User: The target is a chalcone isomerase domain-containing protein from Marivivens.

Target sequence: MFRIFIALILIAGPAFARERVQIAGLADPVVIGEASLGVIGITAYDARLYTPNGAPFDWASPMALELDYKRGFSAQDLLRGTETEIRRIEGDTNDIPTVISLLSTCFYAVEDGDSYIAVGNSSDQIDLWRNGTQTCTVTYPDIRKRFLSIWLSDDSRFTSLSRKLRGL

Starting binder: DEIDMKILKKFIKLAELGFDEKDIDLVQKVVKKIRKTKDEKIAKELENKLIKELKKKVPEKHYEEVEKLIREIVKKAKKM

Modelled complex:
């Protein structure tokens, strides 16, 4: 009976039933926003923001950001891009080298079809997952906001993408 | 795809030189206009004007790199 009801809901329901995916460490993840990053019709990645039960975006709440890459980047490219954007958003904060050193263990090369998911269940911890395999846990003050501000803050380099991800 | 990747990497280099979202949007708009322009003289004038505007926004030490990046973006974008 229960399996039949779930199957009927998934088959007969609207598109929101297809947005229920499993995100390790995030309860009841629901996509609340999505956008693509690219230039002149060239997509680097597609991005999705998940929250528990589709709750509205809130820095104080659990979330997960998914990047589905459409182009290849080395681990060094990912780390350099991350440092560039954190420095641009924060300025030259004294502990940025420490933050980047912690994040450096997270990044592996990506190609078309690879994914990264950053899961932030608390303000001071993020877990990164590459293609379903966890690559790191970073525990550091405010790291969820400091890292995810690259995509989710008003100071993001791509303000339209940031607003779409946040459901705005 | 290899041309696409080369173009994407050059836009990343522009961002690393300090160009903001408005500057990157300007580059995209002008490159798209160049791709639609059949008159090569007009296309070159658009390219040169873009380079001149971008040079106003960076220190002189970056002038040669900015010019090189834009010329390569335009050249590769015409092959898309």
């Amino acid at each position: 009976m229960f399996r039949i009801f779930i199957a009927l809901i998934l088959i007969a329901g609207p598109a929101f039933a297809r947005e229920r995916v499993q995100i390790a460490g995030l309860a009841d993840p629901v996509v609340i926003g999505e956008a693509s990053l690219g230039v002149i019709g060239i997509t680097a990645y597609d991005a999705r923001l998940y929250t528990p039960n589709g709750a509205p975006f809130d820095w104080a709440s659990p979330m997960a950001l998914e990047l589905d890459y459409k182009r290849g980047f080395s681990a060094q490219d990912l780390l350099r891009g991350t440092e560039t954007e954190i420095r641009r958003i924060e300025g030259d904060t004294n502990d940025i080298p420490t933050v980047i050193s912690l994040l450096s263990t997270c990044f592996y090369a990506v190609e078309d079809g690879d994914s990264y998911i950053a899961v932030g269940n608390s303000s001071d911890q993020i877990d990164l997952w590459r293609n379903g395999t966890q690559t790191c846990t970073v525990t550091y003050p405010d790291i969820r906001k400091r890292f995810l501000s690259i995509w989710l803050s008003d100071d993001s380099r791509f303000t339209s993408l940031s607003r779409k991800l946040r459901g705005l | 795809d290899e041309i696409d990747m080369k173009i994407l990497k050059k836009f990343i280099k522009l961002a690393e030189l300090g160009f903001d979202e408005k500057d990157i949007d300007l580059v995209q708009k002008v490159v798209k206009k160049i791709r639609k322009t059949k008159d090569e003289k007009i296309a070159k004038e658009l390219e040169n004007k873009l380079i001149k505007e971008l040079k106003k926004k960076v220190p002189e030490k970056h002038y040669e790199e900015v010019e090189k990046l834009i010329r390569e973006i335009v050249k590769k974008a015409k092959k898309m």

Model: All structures and binding outcomes here are predictions, with no experimental measurements behind them.

User: The binder's K9 forms a salt bridge with target D77, and its F11 rests on target V39 and I40. Briefly: K9F+F11V and binding?

Model: It is predicted to impair it severely. No reliable pose emerges, so there are no new contacts to read. Losing the charge pair or shrinking a hydrophobic side chain could each be responsible.

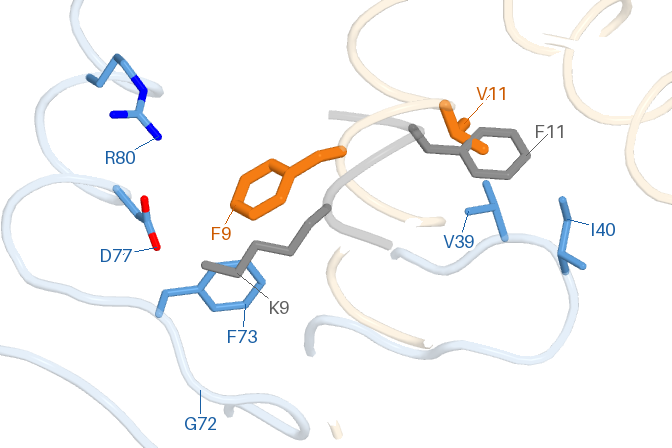
K9F+F11V near target V39, I40, F73 and D77, with old side chains gray, new ones orange and target residues blue. These views use one predicted model apiece and draw its polar contacts as dashes; the discussion ignores those that don't recur across predictions.

User: Back on the starting binder, K9 pairs with target D77, while K76 has no lasting contact. Does K9Y+K76L bind less or more avidly?

Model: More avidly, by prediction, making it the incumbent. Y9 both packs against target D77 and hydrogen-bonds to it, while L76 stays off the interface. Tyrosine plausibly adds contact surface while keeping a polar link, though neither edit is tested alone.

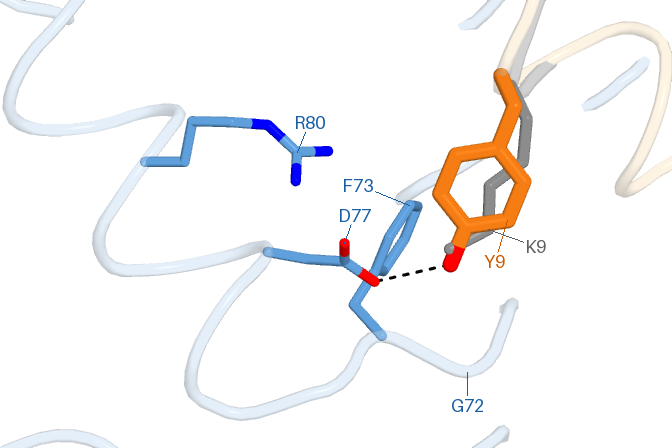
K9Y beside target G72, F73, D77 and R80.

User: Binder E21 touches target F158 and hydrogen-bonds to T159 and S160. Binder Q28 lies on target V39 and I40, bonding to the I40 backbone. Would E21Q+Q28N bind weaker than the incumbent, or stronger?

Model: Weaker, the predictions say. N28 keeps the same contacts, but Q21 loses its hydrogen bonds and only touches target R157. That suggests a carboxylate better suits the backbone NH groups at the start of this target helix.

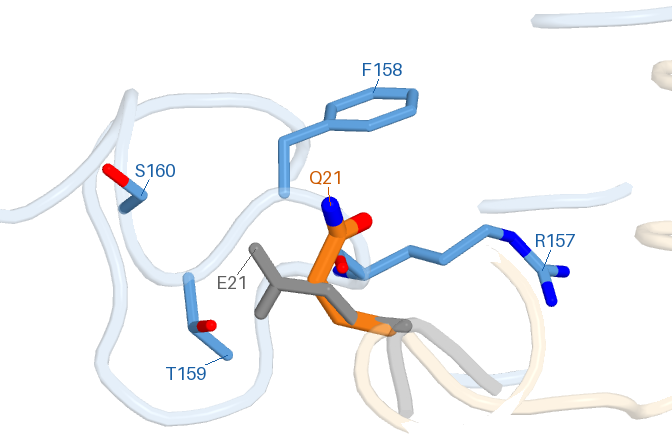
E21Q beside target R157, F158, T159 and S160.

User: Binder A15 touches target R157 and makes a backbone hydrogen bond to it. How would binding shift with A15M?

Model: It is predicted to strengthen, and the edit is kept. M15 retains both contacts and also reaches target F158. The longer nonpolar side chain probably covers aromatic surface that alanine leaves exposed.

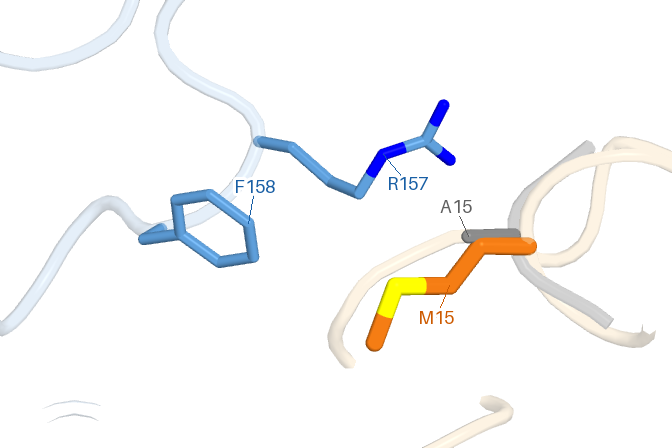
A15M beside target R157 and F158.

User: Binder D4 lies against target I42 and R71, forming a salt bridge with the latter. Binder I34 makes no regular contact. D4E+I34N and binding?

Model: Essentially no predicted effect, so the incumbent stays. E4 keeps the salt bridge and the I42 contact, and N34 remains clear of the target. The two acids seem to do much the same job.

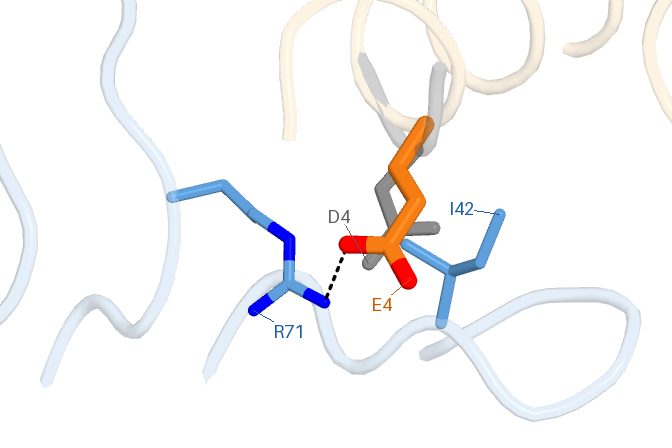
D4E beside target I42 and R71.

User: Binder F11 and Q28 both sit on target V39 and I40, with Q28 bonded to the I40 backbone. Binder I12 grazes target F73, and E16 grazes target R80. Does F11V+I12V+E16P+Q28R bind less or more avidly?

Model: Far less avidly, by prediction, with no dependable pose. Proline may disrupt the first helix, and F11V again removes hydrophobic bulk, but the blame cannot be divided among four edits.

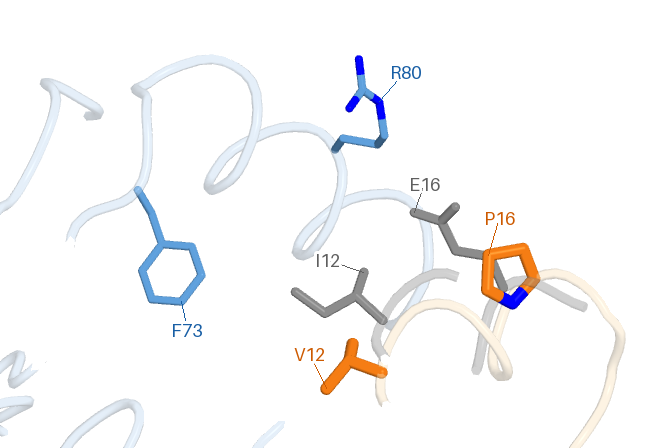
E16P and I12V near target F73 and R80, with the variant laid onto the earlier design's pose.

User: Binder D4 still meets target I42 and R71, E16 skims target R80, Q28 holds target V39 and I40, and L46 has no stable contact. Would D4F+E16D+Q28S+L46Y bind weaker or stronger?

Model: Stronger in the model, and all four edits carry forward. The pose shifts, and F4 nestles among target V39, I42, A44, R71 and F73. D16 forms a salt bridge with target R157, S28 keeps the I40 backbone bond, and Y46 stays off the interface. Binder D1 also gains a backbone-to-backbone bond with target G72. Filling a largely hydrophobic pocket may outweigh the salt bridge lost at position 4, but this round cannot separate the edits.

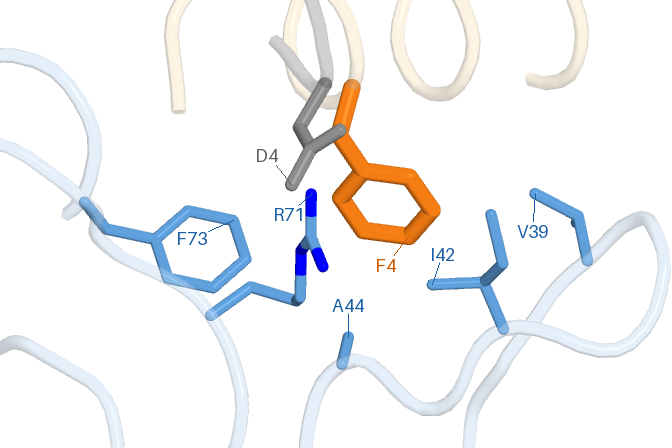
D4F among target V39, I42, A44, R71 and F73, with the old binder laid onto the new pose.

User: Binder M5 now leans on target F73 and D77. How would binding shift with M5V?

Model: It is expected to strengthen, giving a new incumbent. V5 touches the same two residues, and binder Y9 gains a hydrogen bond to the target's D77 backbone. The compact side chain may let the helix settle more snugly.

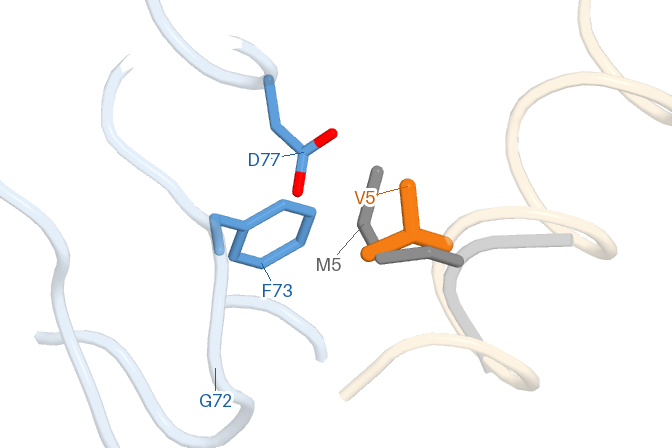
M5V beside target G72, F73 and D77.

User: Binder F11 covers target V39 and I40, and binder K32 lies along target I40 and G41. Briefly: F11E+K32E and binding?

Model: It impairs predicted binding. E11 touches only V39, and E32 only I40. Both edits put acids against a hydrophobic stretch with no countercharge, which is a likely cost.

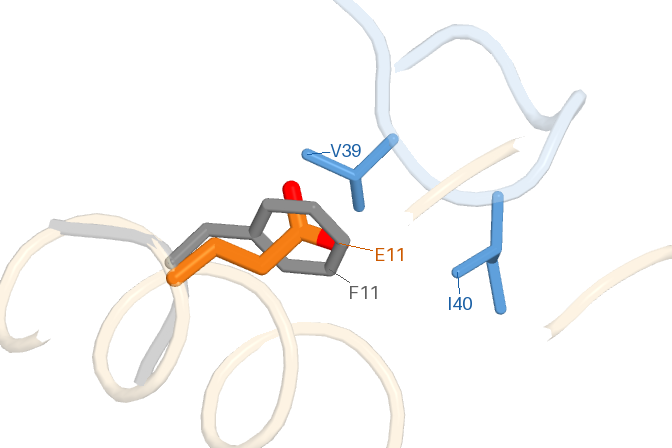
F11E beside target V39 and I40.

User: Binder S28 hydrogen-bonds to the target's I40 backbone, while binder R35 just brushes target I40 and I42. Does S28M+R35A bind less or more avidly?

Model: Less avidly, as modelled. M28 contacts target V39 and I40 but cannot replace the hydrogen bond, and A35 has no lasting contact. The missing bond is a reasonable suspect, though R35A could contribute.

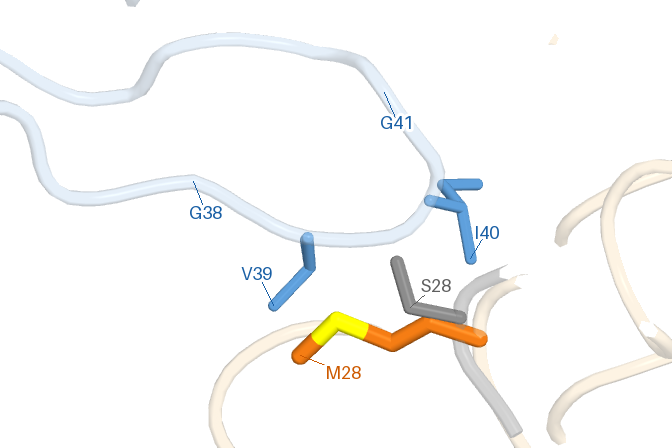
S28M beside target G38, V39, I40 and G41.

User: Binder D1 forms a salt bridge with target R71 and bonds to G72, and binder L8 touches target V39 and F73. Binder Y9 and S28 bond to the target backbone at D77 and I40, respectively. Would D1S+L8F+Y9F+S28V bind weaker or stronger?

Model: Much weaker, the model indicates. S1 still bonds to G72 but loses the salt bridge, and F8 trades its partners for target L37. F9 rests on target D77 and R80, and V28 on I40, both without hydrogen bonds. Several polar links vanish together, so no single edit can be blamed.

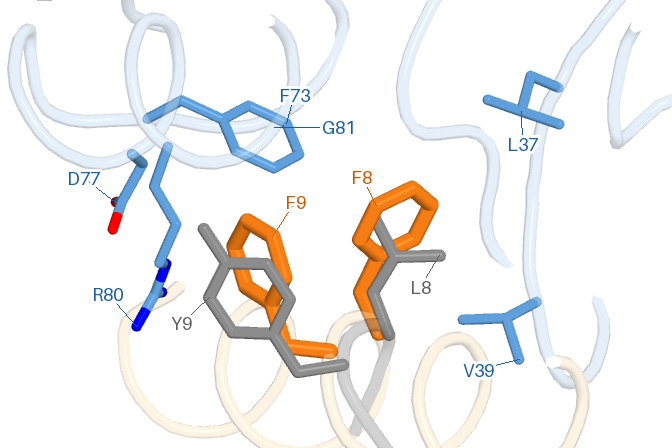
Y9F and L8F near target L37, V39, F73, D77 and R80.

User: The incumbent still has S28 bonded to the target's I40 backbone. How would binding shift with S28L alone?

Model: It is predicted to weaken sharply. L28 meets target V39 and I40, but the hydrogen bond goes, and binder I7 and K32 lose touch with I40. This spot appears to need a polar partner for the backbone, and leucine may also crowd its neighbors.

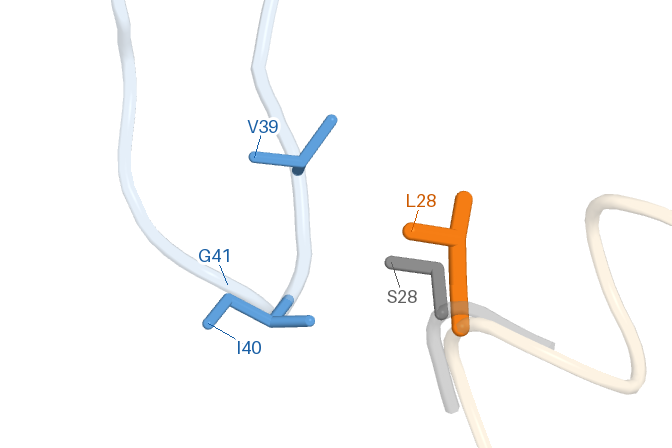
S28L beside target V39, I40 and G41.

User: M80, at the binder's C-terminus, rests on target I42. M80W and binding?

Model: The prediction is that it impairs it. W80 keeps I42 and adds target R71, while binder D1 stops packing against target G72. The large ring may disturb the binder's nearby N-terminus, but the contacts do not clearly explain the loss.

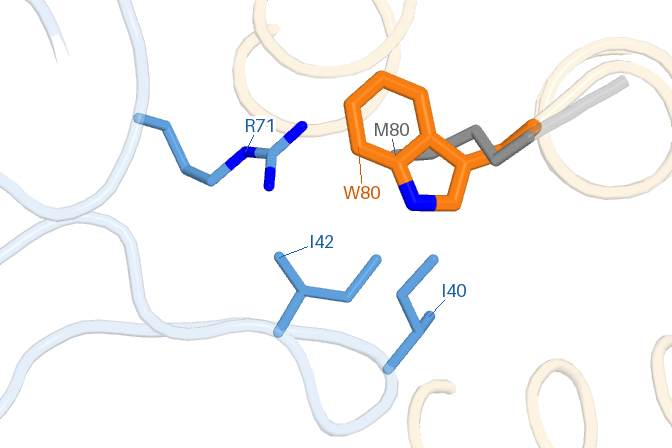
M80W beside target I40, I42 and R71.

User: Binder F4 sits among target V39, I42, A44, R71 and F73. Does F4E bind less or more avidly than the incumbent?

Model: Far less avidly, by prediction. E4 forms a salt bridge with R71 and touches I42, but gives up V39, A44 and F73. Binder D1 also loses its backbone bond to target G72. A charge pair apparently cannot substitute for filling this pocket, which supports a real role for D4F in round 7.

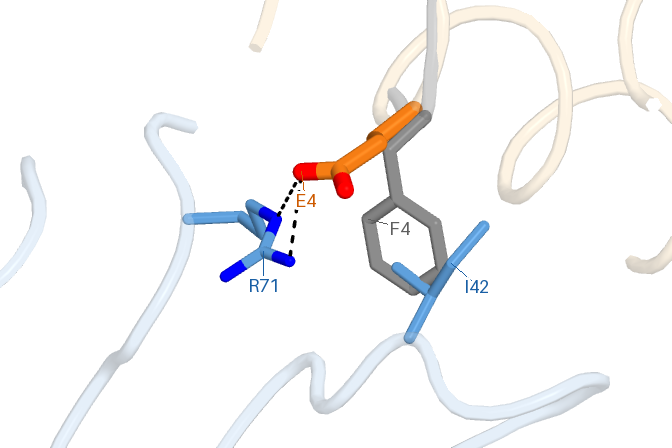
F4E beside target I42 and R71, with the old binder laid onto the new pose.

User: With F4 still in that pocket, would F4M bind weaker or stronger?

Model: Much weaker, according to the model. M4 reaches only target I42 and R71, and binder Y9 loses its bond to the target's D77 backbone. Hydrophobicity alone seems insufficient, and the ring's broad, rigid shape probably matters.

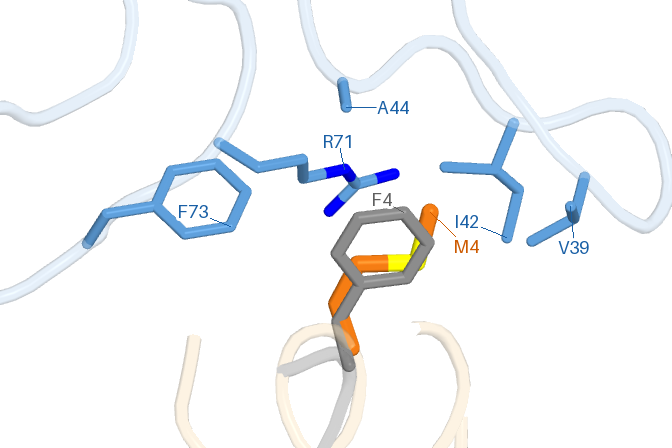
F4M among target V39, I42, A44, R71 and F73.

User: Which design comes out best overall?

Model: The round 8 incumbent, which carries D4F+M5V+K9Y+A15M+E16D+Q28S+L46Y+K76L. It is predicted to bind far better than the starting design, with a confidently modelled interface.

Final binder: DEIFVKILYKFIKLMDLGFDEKDIDLVSKVVKKIRKTKDEKIAKEYENKLIKELKKKVPEKHYEEVEKLIREIVKLAKKM

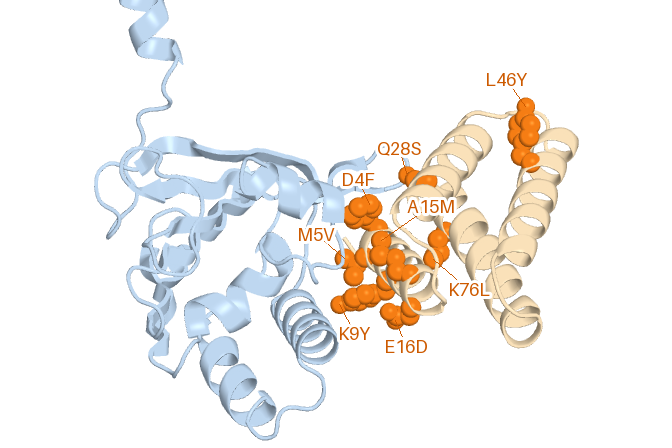
The final complex, with the target pale blue, the binder pale orange and side chains that differ from the start as orange spheres.

User: What does this target want from a binder?

Model: The predictions favor phenylalanine at binder position 4, filling the pocket of target V39, I42, A44, R71 and F73. They also favor a compact valine at 5, methionine at 15 against target R157 and F158, and a hydrogen-bonding side chain such as serine at 28 for the target's I40 backbone.

Other preferences are less certain because they come from combined edits. Binder F11 and L8 supply hydrophobic cover around target V39, and Y9 bonds to target D77. Binder D1 and D16 pair with target R71 and R157, while E21 bonds to the target helix near S160.

The predictions argue against replacing F4 with an acid or methionine, nonpolar side chains at 28, and tryptophan at 80. More tentatively, they discourage shrinking or charging F11 and putting proline in the first helix.